The target is a helix-turn-helix protein from Algoriphagus antarcticus: MVDLKLITEEDMRLISSRIETLEKKLAELIQEKLSASVDKDFISVKEFIDLIGVSRSTFENMKKEAEPDRFRVDFRKRGRKVFVPYTEVDRFFNQN

The starting binder is a nanobody, numbered sequentially along its chain: QVQLQESGGGLVQAGGSLRLSCAASGSILSFARLGWYRQAPGKQRELVAVIAGELTYYADSVKGRFTISRDNAKNTVYLQMDSLRPEDTAVYYCNAWKSDPYGTHYWGQGTQVTVSS

Computed backbone of the complex, before any changes:
């Protein structure tokens, strides 16, 4: 004989609360993983220009470089901050 | 005019260590960026490491095994190479360039590093 139990409103509230808690924990884990990945793969504009030896003004021109045989820097915006892929350092120094 | 001279290359067994030196004929303080490149037979020259002030950059293939450093008083740049592998076999070149990124690169003549298995 199958034992049948009614799901109460209290049971539904408990289940909903646990789902909400799990969703919050999942969102936190996703954010943590995304933040770690970004830090690993990107550097700041300041770090980039200090490594390659250009002024901030020159960097801004490199973002807009139109000539196909000149270096055009790739970049990403994240909110109000600009980041440069870490591999752009390799690409800059290997372009010759 | 600046001249660069590498030394410290040679034959070493896998897992071993070497330290390369690059002596400059002028003050390396005038070069904001100094680095090491390598070229294996039949391959393109590739960046190994860069030093700029306190900042360093390493190619992924050498990160954690190689360390670039400089001694401004001796006008010398170093590459400490640990945990060497056969794929590290190449001619290693010292490089310096002016703070103008479109200016002249200065290259040494290269030093051979051979890693036997």
């Amino acid at each position: 004989m199958v034992d049948l139990k009614l799901i109460t409103e209290e049971d539904m509230r408990l289940i909903s609360s646990r789902i909400e808690t799990l969703e919050k924990k999942l969102a936190e884990l996703i954010q943590e993983k995304l933040s770690a990945s970004v830090d690993k793969d990107f550097i700041s504009v300041k770090e980039f220009i200090d490594l390659i030896g250009v002024s901030r003004s020159t960097f801004e021109n490199m973002k807009k470089e139109a000539e196909p045989d000149r270096f055009r820097v790739d970049f990403r915006k994240r909110g109000r901050k600009v980041f440069v892929p870490y591999t752009e350092v390799d690409r800059f120094f290997n372009q010759n | 005019q600046v001249q660069l001279q590498e030394s410290g290359g040679g034959l070493v067994q896998a897992g071993g260590s070497l330290r390369l030196s690059c002596a400059a004929s002028g003050s390396i303080l005038s070069f904001a960026r100094l680095g090491w490149y390598r070229q294996a037979p039949g391959k393109q020259r590739e960046l190994v490491a860069v030093i700029a002030g306190e900042l360093t950059y390493y190619a992924d293939s050498v990160k954690g095994r190689f360390t670039i450093s400089r001694d401004n008083a001796k006008n010398t740049v170093y590459l400490q190479m640990d945990s060497l592998r056969p794929e590290d076999t190449a001619v290693y070149y010292c490089n310096a360039w002016k703070s103008d990124p479109y200016g002249t690169h200065y290259w040494g003549q290269g030093t051979q590093v051979t890693v036997s298995s």

All structures and binding outcomes here are computed predictions, not measurements.

## Step 1: R33Q/A52L

With R33Q/A52L, predicted association seems to hold, and the starting design remains the incumbent. In CDR1, binder R33 hydrogen-bonds to the backbone of target I49, D50 and L51, while A52 in CDR2 only grazes the last two. The variant has no reliable pose, so contacts cannot explain the tolerance.

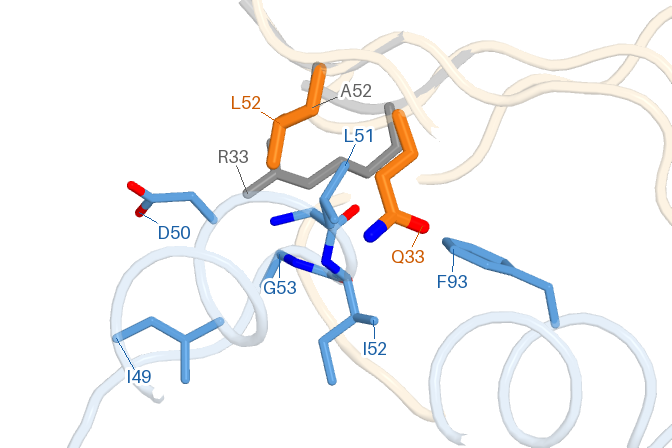
R33Q/A52L laid onto the earlier pose near target I49 to G53, with old side chains gray, new ones orange and target residues blue. Only one of the repeated predictions is pictured each time, with dashes for its possible hydrogen bonds; the text counts only contacts that most of the models share.

## Step 2: R33M

The predicted effect of R33M on binding is detrimental. Methionine is long and flexible, but its side chain cannot donate arginine's hydrogen bonds to the target backbone. That loss is a plausible cause, though the variant's placement is uncertain.

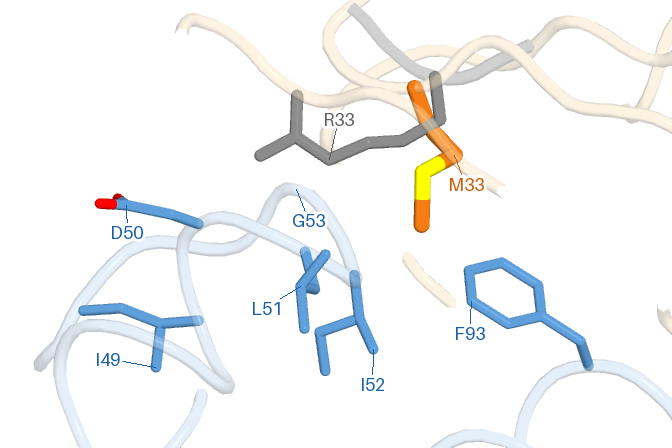
R33M beside target I49 to G53 and F93.

## Step 3: S99Q

For the S99Q variant, predicted affinity holds steady, and the mutation is not kept. Either residue at this CDR3 position just brushes target G53. Binder R33 loses its bond to target I49 and its packing on D50, which suggests that both are dispensable.

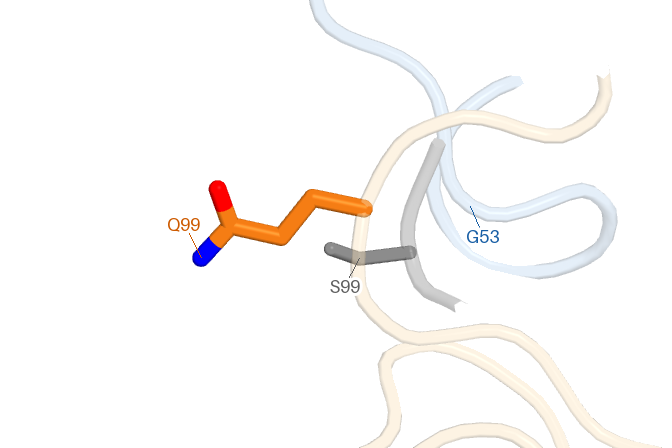
S99Q beside target G53.

## Step 4: P101V

With P101V in place, the target is predicted to be engaged less well than by the incumbent. P101 in CDR3 rests against target V54 and F92. Valine is also nonpolar but yields no dependable pose, so proline's shape or backbone restraint may matter.

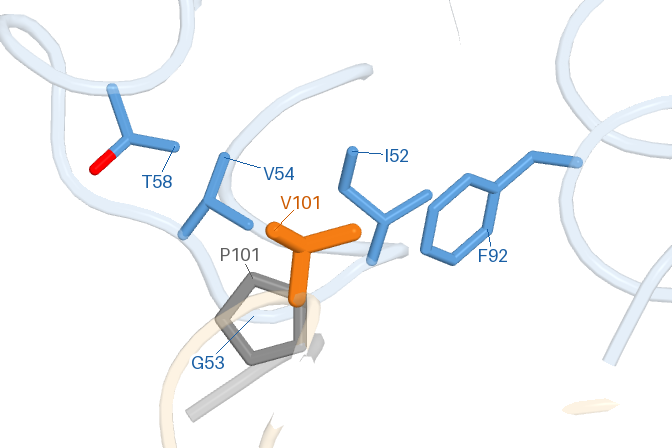
P101V near target I52, V54 and F92.

## Step 5: L55M/Y57L

Computationally, the L55M/Y57L variant binds less favorably than the incumbent. In CDR2, L55 lies against target E47, D50 and L51, while binder Y57 contacts target L51, Y86 and V89 and hydrogen-bonds to D90. Leucine cannot make that side-chain bond, but the new pose is uncertain and either mutation could be responsible.

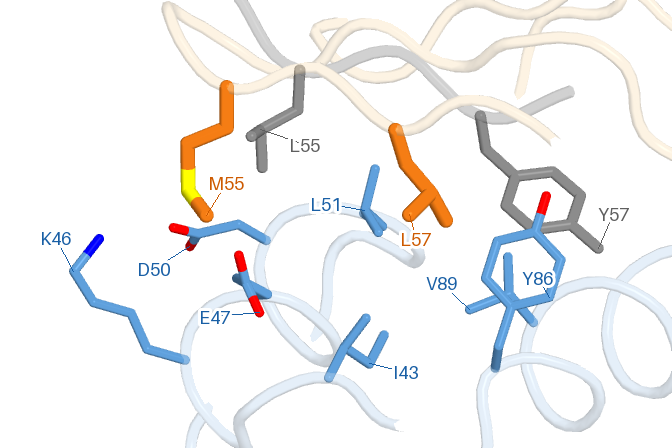
L55M/Y57L near target E47, D50, L51, Y86 and V89.

## Step 6: V50Y

With V50Y, predicted association seems to deteriorate. V50 in CDR2 meets target F93, a ring also contacted by binder Y37, L47 and W97. Tyrosine may be too large for this shared space, although no trustworthy pose confirms a clash.

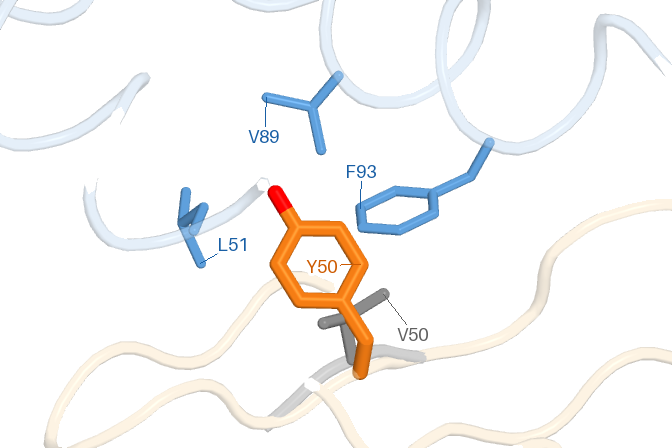
V50Y laid onto the earlier pose near target L51, V89 and F93.

## Step 7: L55Q/S99F

The computed effect of L55Q/S99F on binding is unfavorable. Glutamine puts a polar amide where leucine met target L51, and phenylalanine adds bulk where serine skimmed target G53. Either could hurt, and the variant cannot be placed reliably.

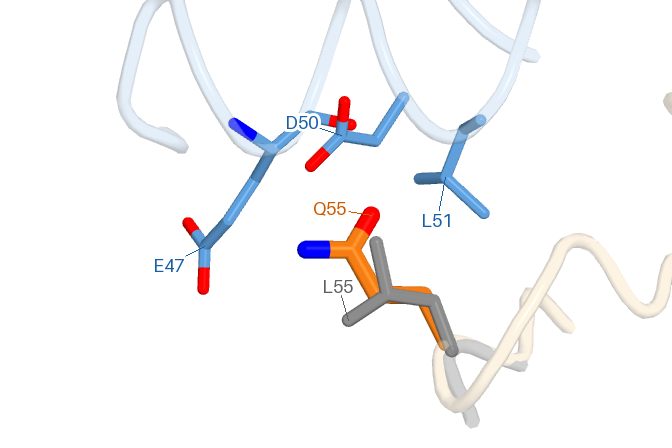
L55Q laid onto the earlier pose near target E47, D50 and L51.

## Step 8: Y57R/Y102R

For Y57R/Y102R, predicted affinity declines. Arginine at binder position 57 could in principle pair with target D90, but it gives up the ring that lay against L51, Y86 and V89. Y102 in CDR3 has no consistent target contact at this stage. No clear pose emerges, and the two effects cannot be separated.

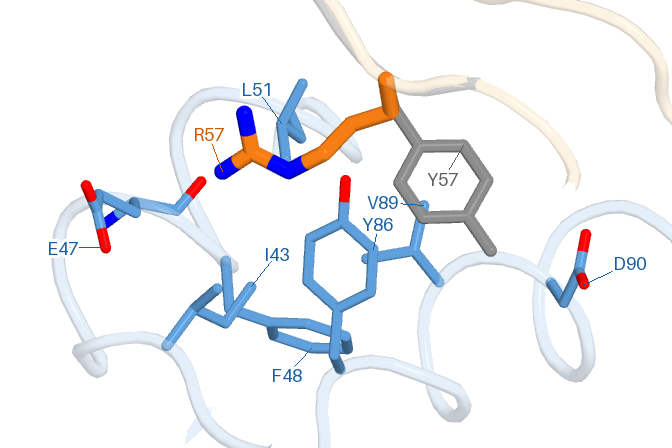
Y57R laid onto the earlier pose near target L51, Y86, V89 and D90.

## Step 9: R33W

With R33W in place, the target is predicted to be engaged about as well as by the incumbent, which stays. In a shifted pose, tryptophan hydrogen-bonds to the backbone of target I52 and contacts I52, V54, F92 and F93. Arginine, glutamine and tryptophan can all donate a side-chain hydrogen bond, which may be why they are tolerated here.

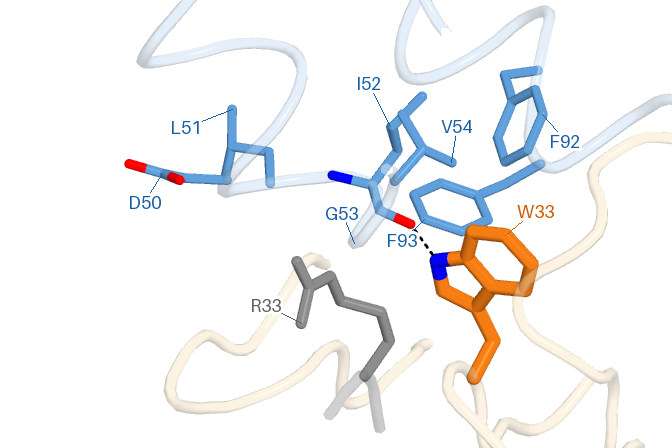
R33W near target I52, V54, F92 and F93.

## Step 10: L55K/W97I

Computationally, L55K/W97I binds less well than the incumbent. Lysine brings a charge near acidic target E47 and D50, but also near nonpolar L51. In CDR3, isoleucine removes the broad ring that covered target F92 and F93. Lost hydrophobic packing is a reasonable guess, as the new pose is unresolved.

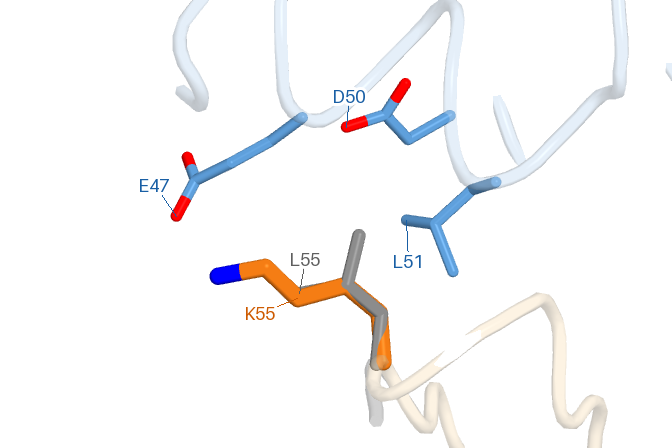
L55K laid onto the earlier pose near target E47, D50 and L51.

## Step 11: R33E/L55H

With R33E/L55H, modelled association seems to weaken. Glutamate would face target backbone carbonyls and acidic D50 with a negative charge and no donor, while histidine offers target L51 a more polar partner than leucine. Both could contribute, but the variant's contacts are uncertain.

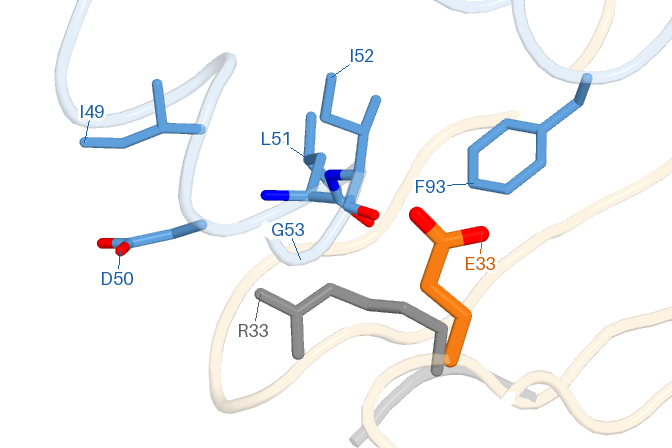
R33E laid onto the earlier pose near target I49 to G53.

## Step 12: L55F/S99N

The predicted effect of L55F/S99N on binding is favorable, and this variant becomes the incumbent. Binder F55 lies against target I43, E47 and L51, and binder N99 lightly touches target I49, D50 and V54 to R56. The pose shifts, moving binder V50 from target F93 to L51. A larger nonpolar face may suit this helix surface, but neither mutation is tested alone.

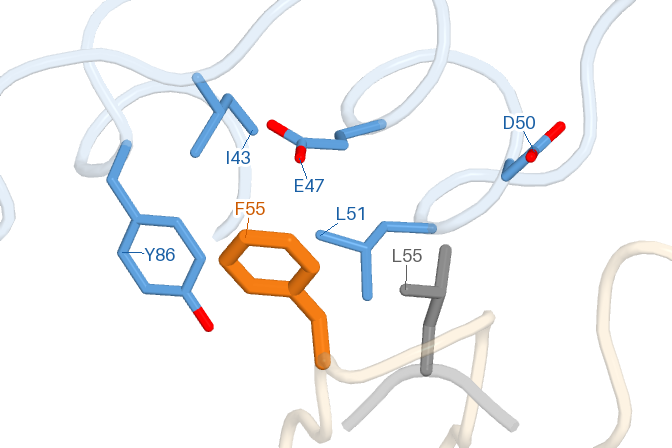
L55F near target I43, E47 and L51.

## Step 13: R33V

For the R33V variant, predicted affinity declines sharply. The incumbent's R33 lies along target D50, I52 and G53 and hydrogen-bonds to the backbone of L51. Short, branched valine gives no credible pose, probably because it lacks both the reach and the donor.

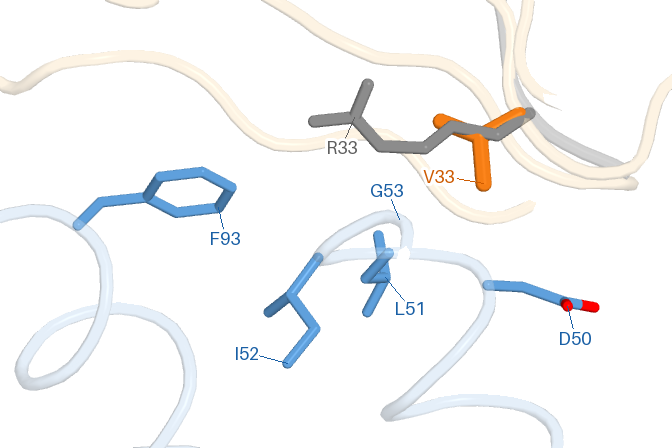
R33V laid onto the earlier pose near target D50 to G53.

## Step 14: L34F/Y57H

With L34F/Y57H in place, the target is predicted to be engaged better than by the incumbent, and both mutations are kept. Binder H57 retains the hydrogen bond to target D90, adds one to Y86, and trades contact with F93 for L51 and Y86. A compact polar ring seems to suit this mixed surface.

Position 34 in CDR1 makes no stable target contact before or after, so any contribution is probably indirect. The pose shifts again: binder V50 returns to target F93, and binder R33 loses its bond to target L51.

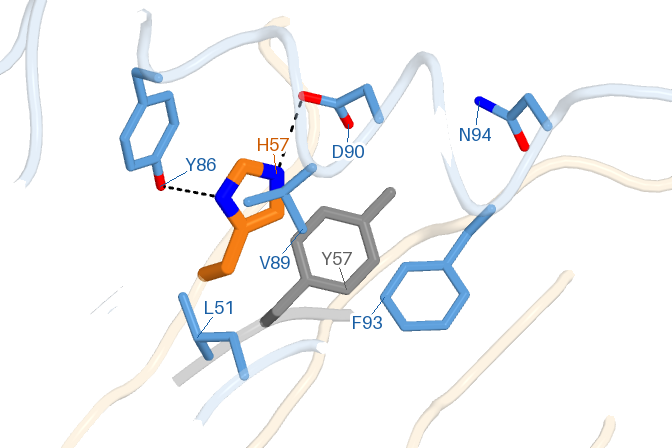
Y57H near target L51, Y86, V89 and D90.

## Step 15: H57Y/N99S

Computationally, H57Y/N99S binds far less favorably than the incumbent. Restoring these starting residues removes the histidine bonded to target Y86 and D90 and an asparagine that only grazed G53, and the pose becomes uncertain. Binder F34 and F55 thus appear insufficient by themselves, although we cannot tell which reversal costs more.

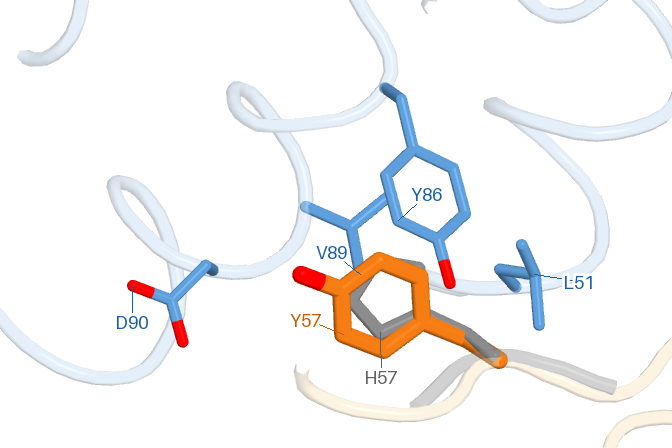
H57Y near target L51, Y86, V89 and D90.

## Step 16: Y102R

With Y102R, predicted association seems to deteriorate greatly. By now binder Y102 rests on target F92, whereas arginine finds no lasting partner. Binder W97 and P101 also lose contacts with target I52, so the aromatic pairing may help seat CDR3. A residue that starts outside the interface can join it as the pose changes.

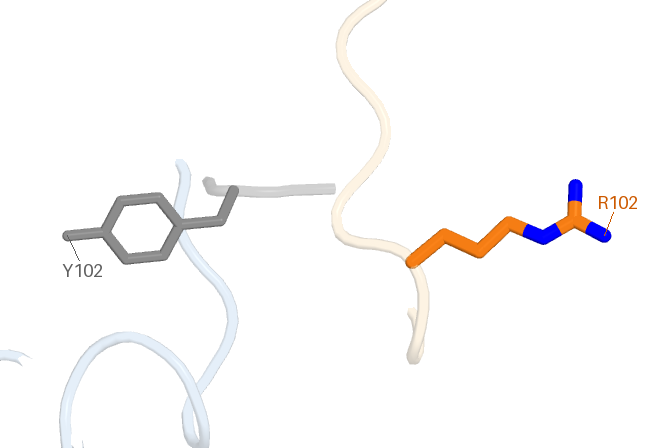
Y102R with the old binder laid onto the new pose and no target residue close enough to draw.

## Step 17: Y58P

The computed effect of Y58P on binding is favorable, and the mutation is kept. This CDR2 position hydrogen-bonds to target Y86 through its backbone both before and after. Binder D60 gains packing on target T87 and a backbone hydrogen bond with D90, while binder H57 loses its bond to target Y86. Proline may act by holding the segment in a useful shape.

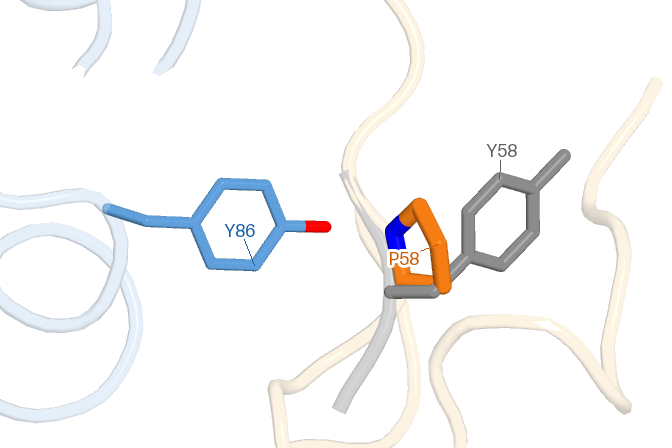
Y58P beside target Y86.

## Step 18: A52G/G53D

For A52G/G53D, predicted affinity falls steeply, and the incumbent stays. Glycine removes the methyl group that touched target L51, and neither new CDR2 residue makes steady contact. Binder D60 also loses its recent gains. Lost packing, an altered loop or added negative charge near an acidic surface could each contribute.

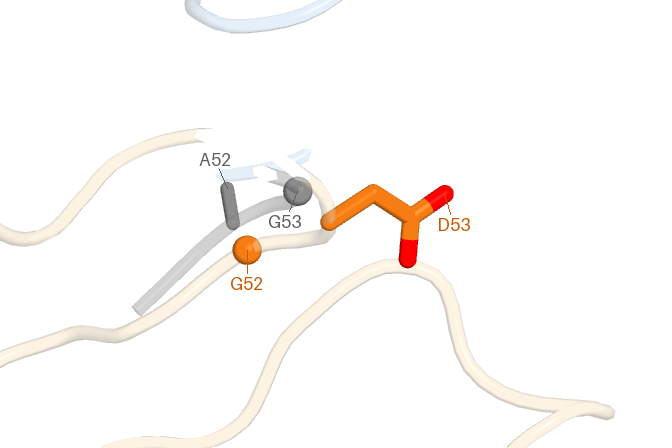
A52G/G53D with the old binder laid onto the new pose and no target residue close enough to draw.

## What the target wants

The best design carries L34F/L55F/Y57H/Y58P/S99N and is predicted to bind far better than the start, with a confidently modelled interface: QVQLQESGGGLVQAGGSLRLSCAASGSILSFARFGWYRQAPGKQRELVAVIAGEFTHPADSVKGRFTISRDNAKNTVYLQMDSLRPEDTAVYYCNAWKNDPYGTHYWGQGTQVTVSS

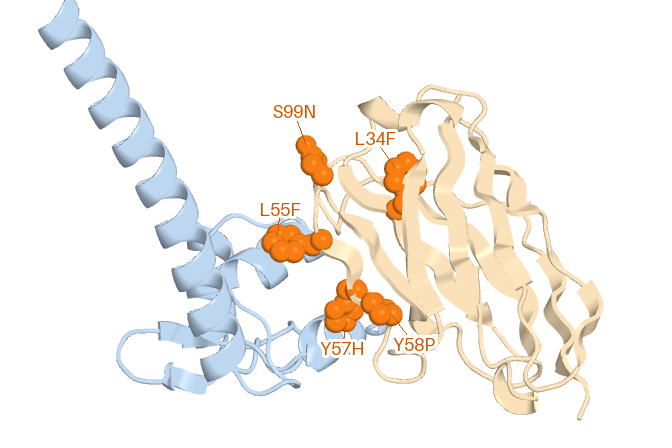
The final complex, with the target pale blue, the binder pale orange and side chains that differ from the start as orange spheres.

The predictions favor nonpolar cover for two neighboring target patches. Target F93 is met by binder Y37, L47, V50 and W97, and the adjacent target F92 by binder P101 and Y102. Target L51 is met by binder V50, A52, F55 and H57.

Polar contacts border these patches. Binder position 33 favors a long hydrogen-bond donor, with arginine finally reaching the backbone of target D50, although no single bond appears essential. Position 57 favors a ring that can bond to target D90, and proline at 58 accompanies added contact around target T87 and D90. Binder F34, F55, H57 and N99 arrive in pairs, so their individual value is unknown.

The predictions argue against methionine or valine at binder position 33, tyrosine at 50, valine at 101 and arginine at 102. Paired mutations warn, less certainly, against glutamate at 33, polar or flexible residues at 55, removing the ring at 57 or 97, and combining glycine at 52 with aspartate at 53.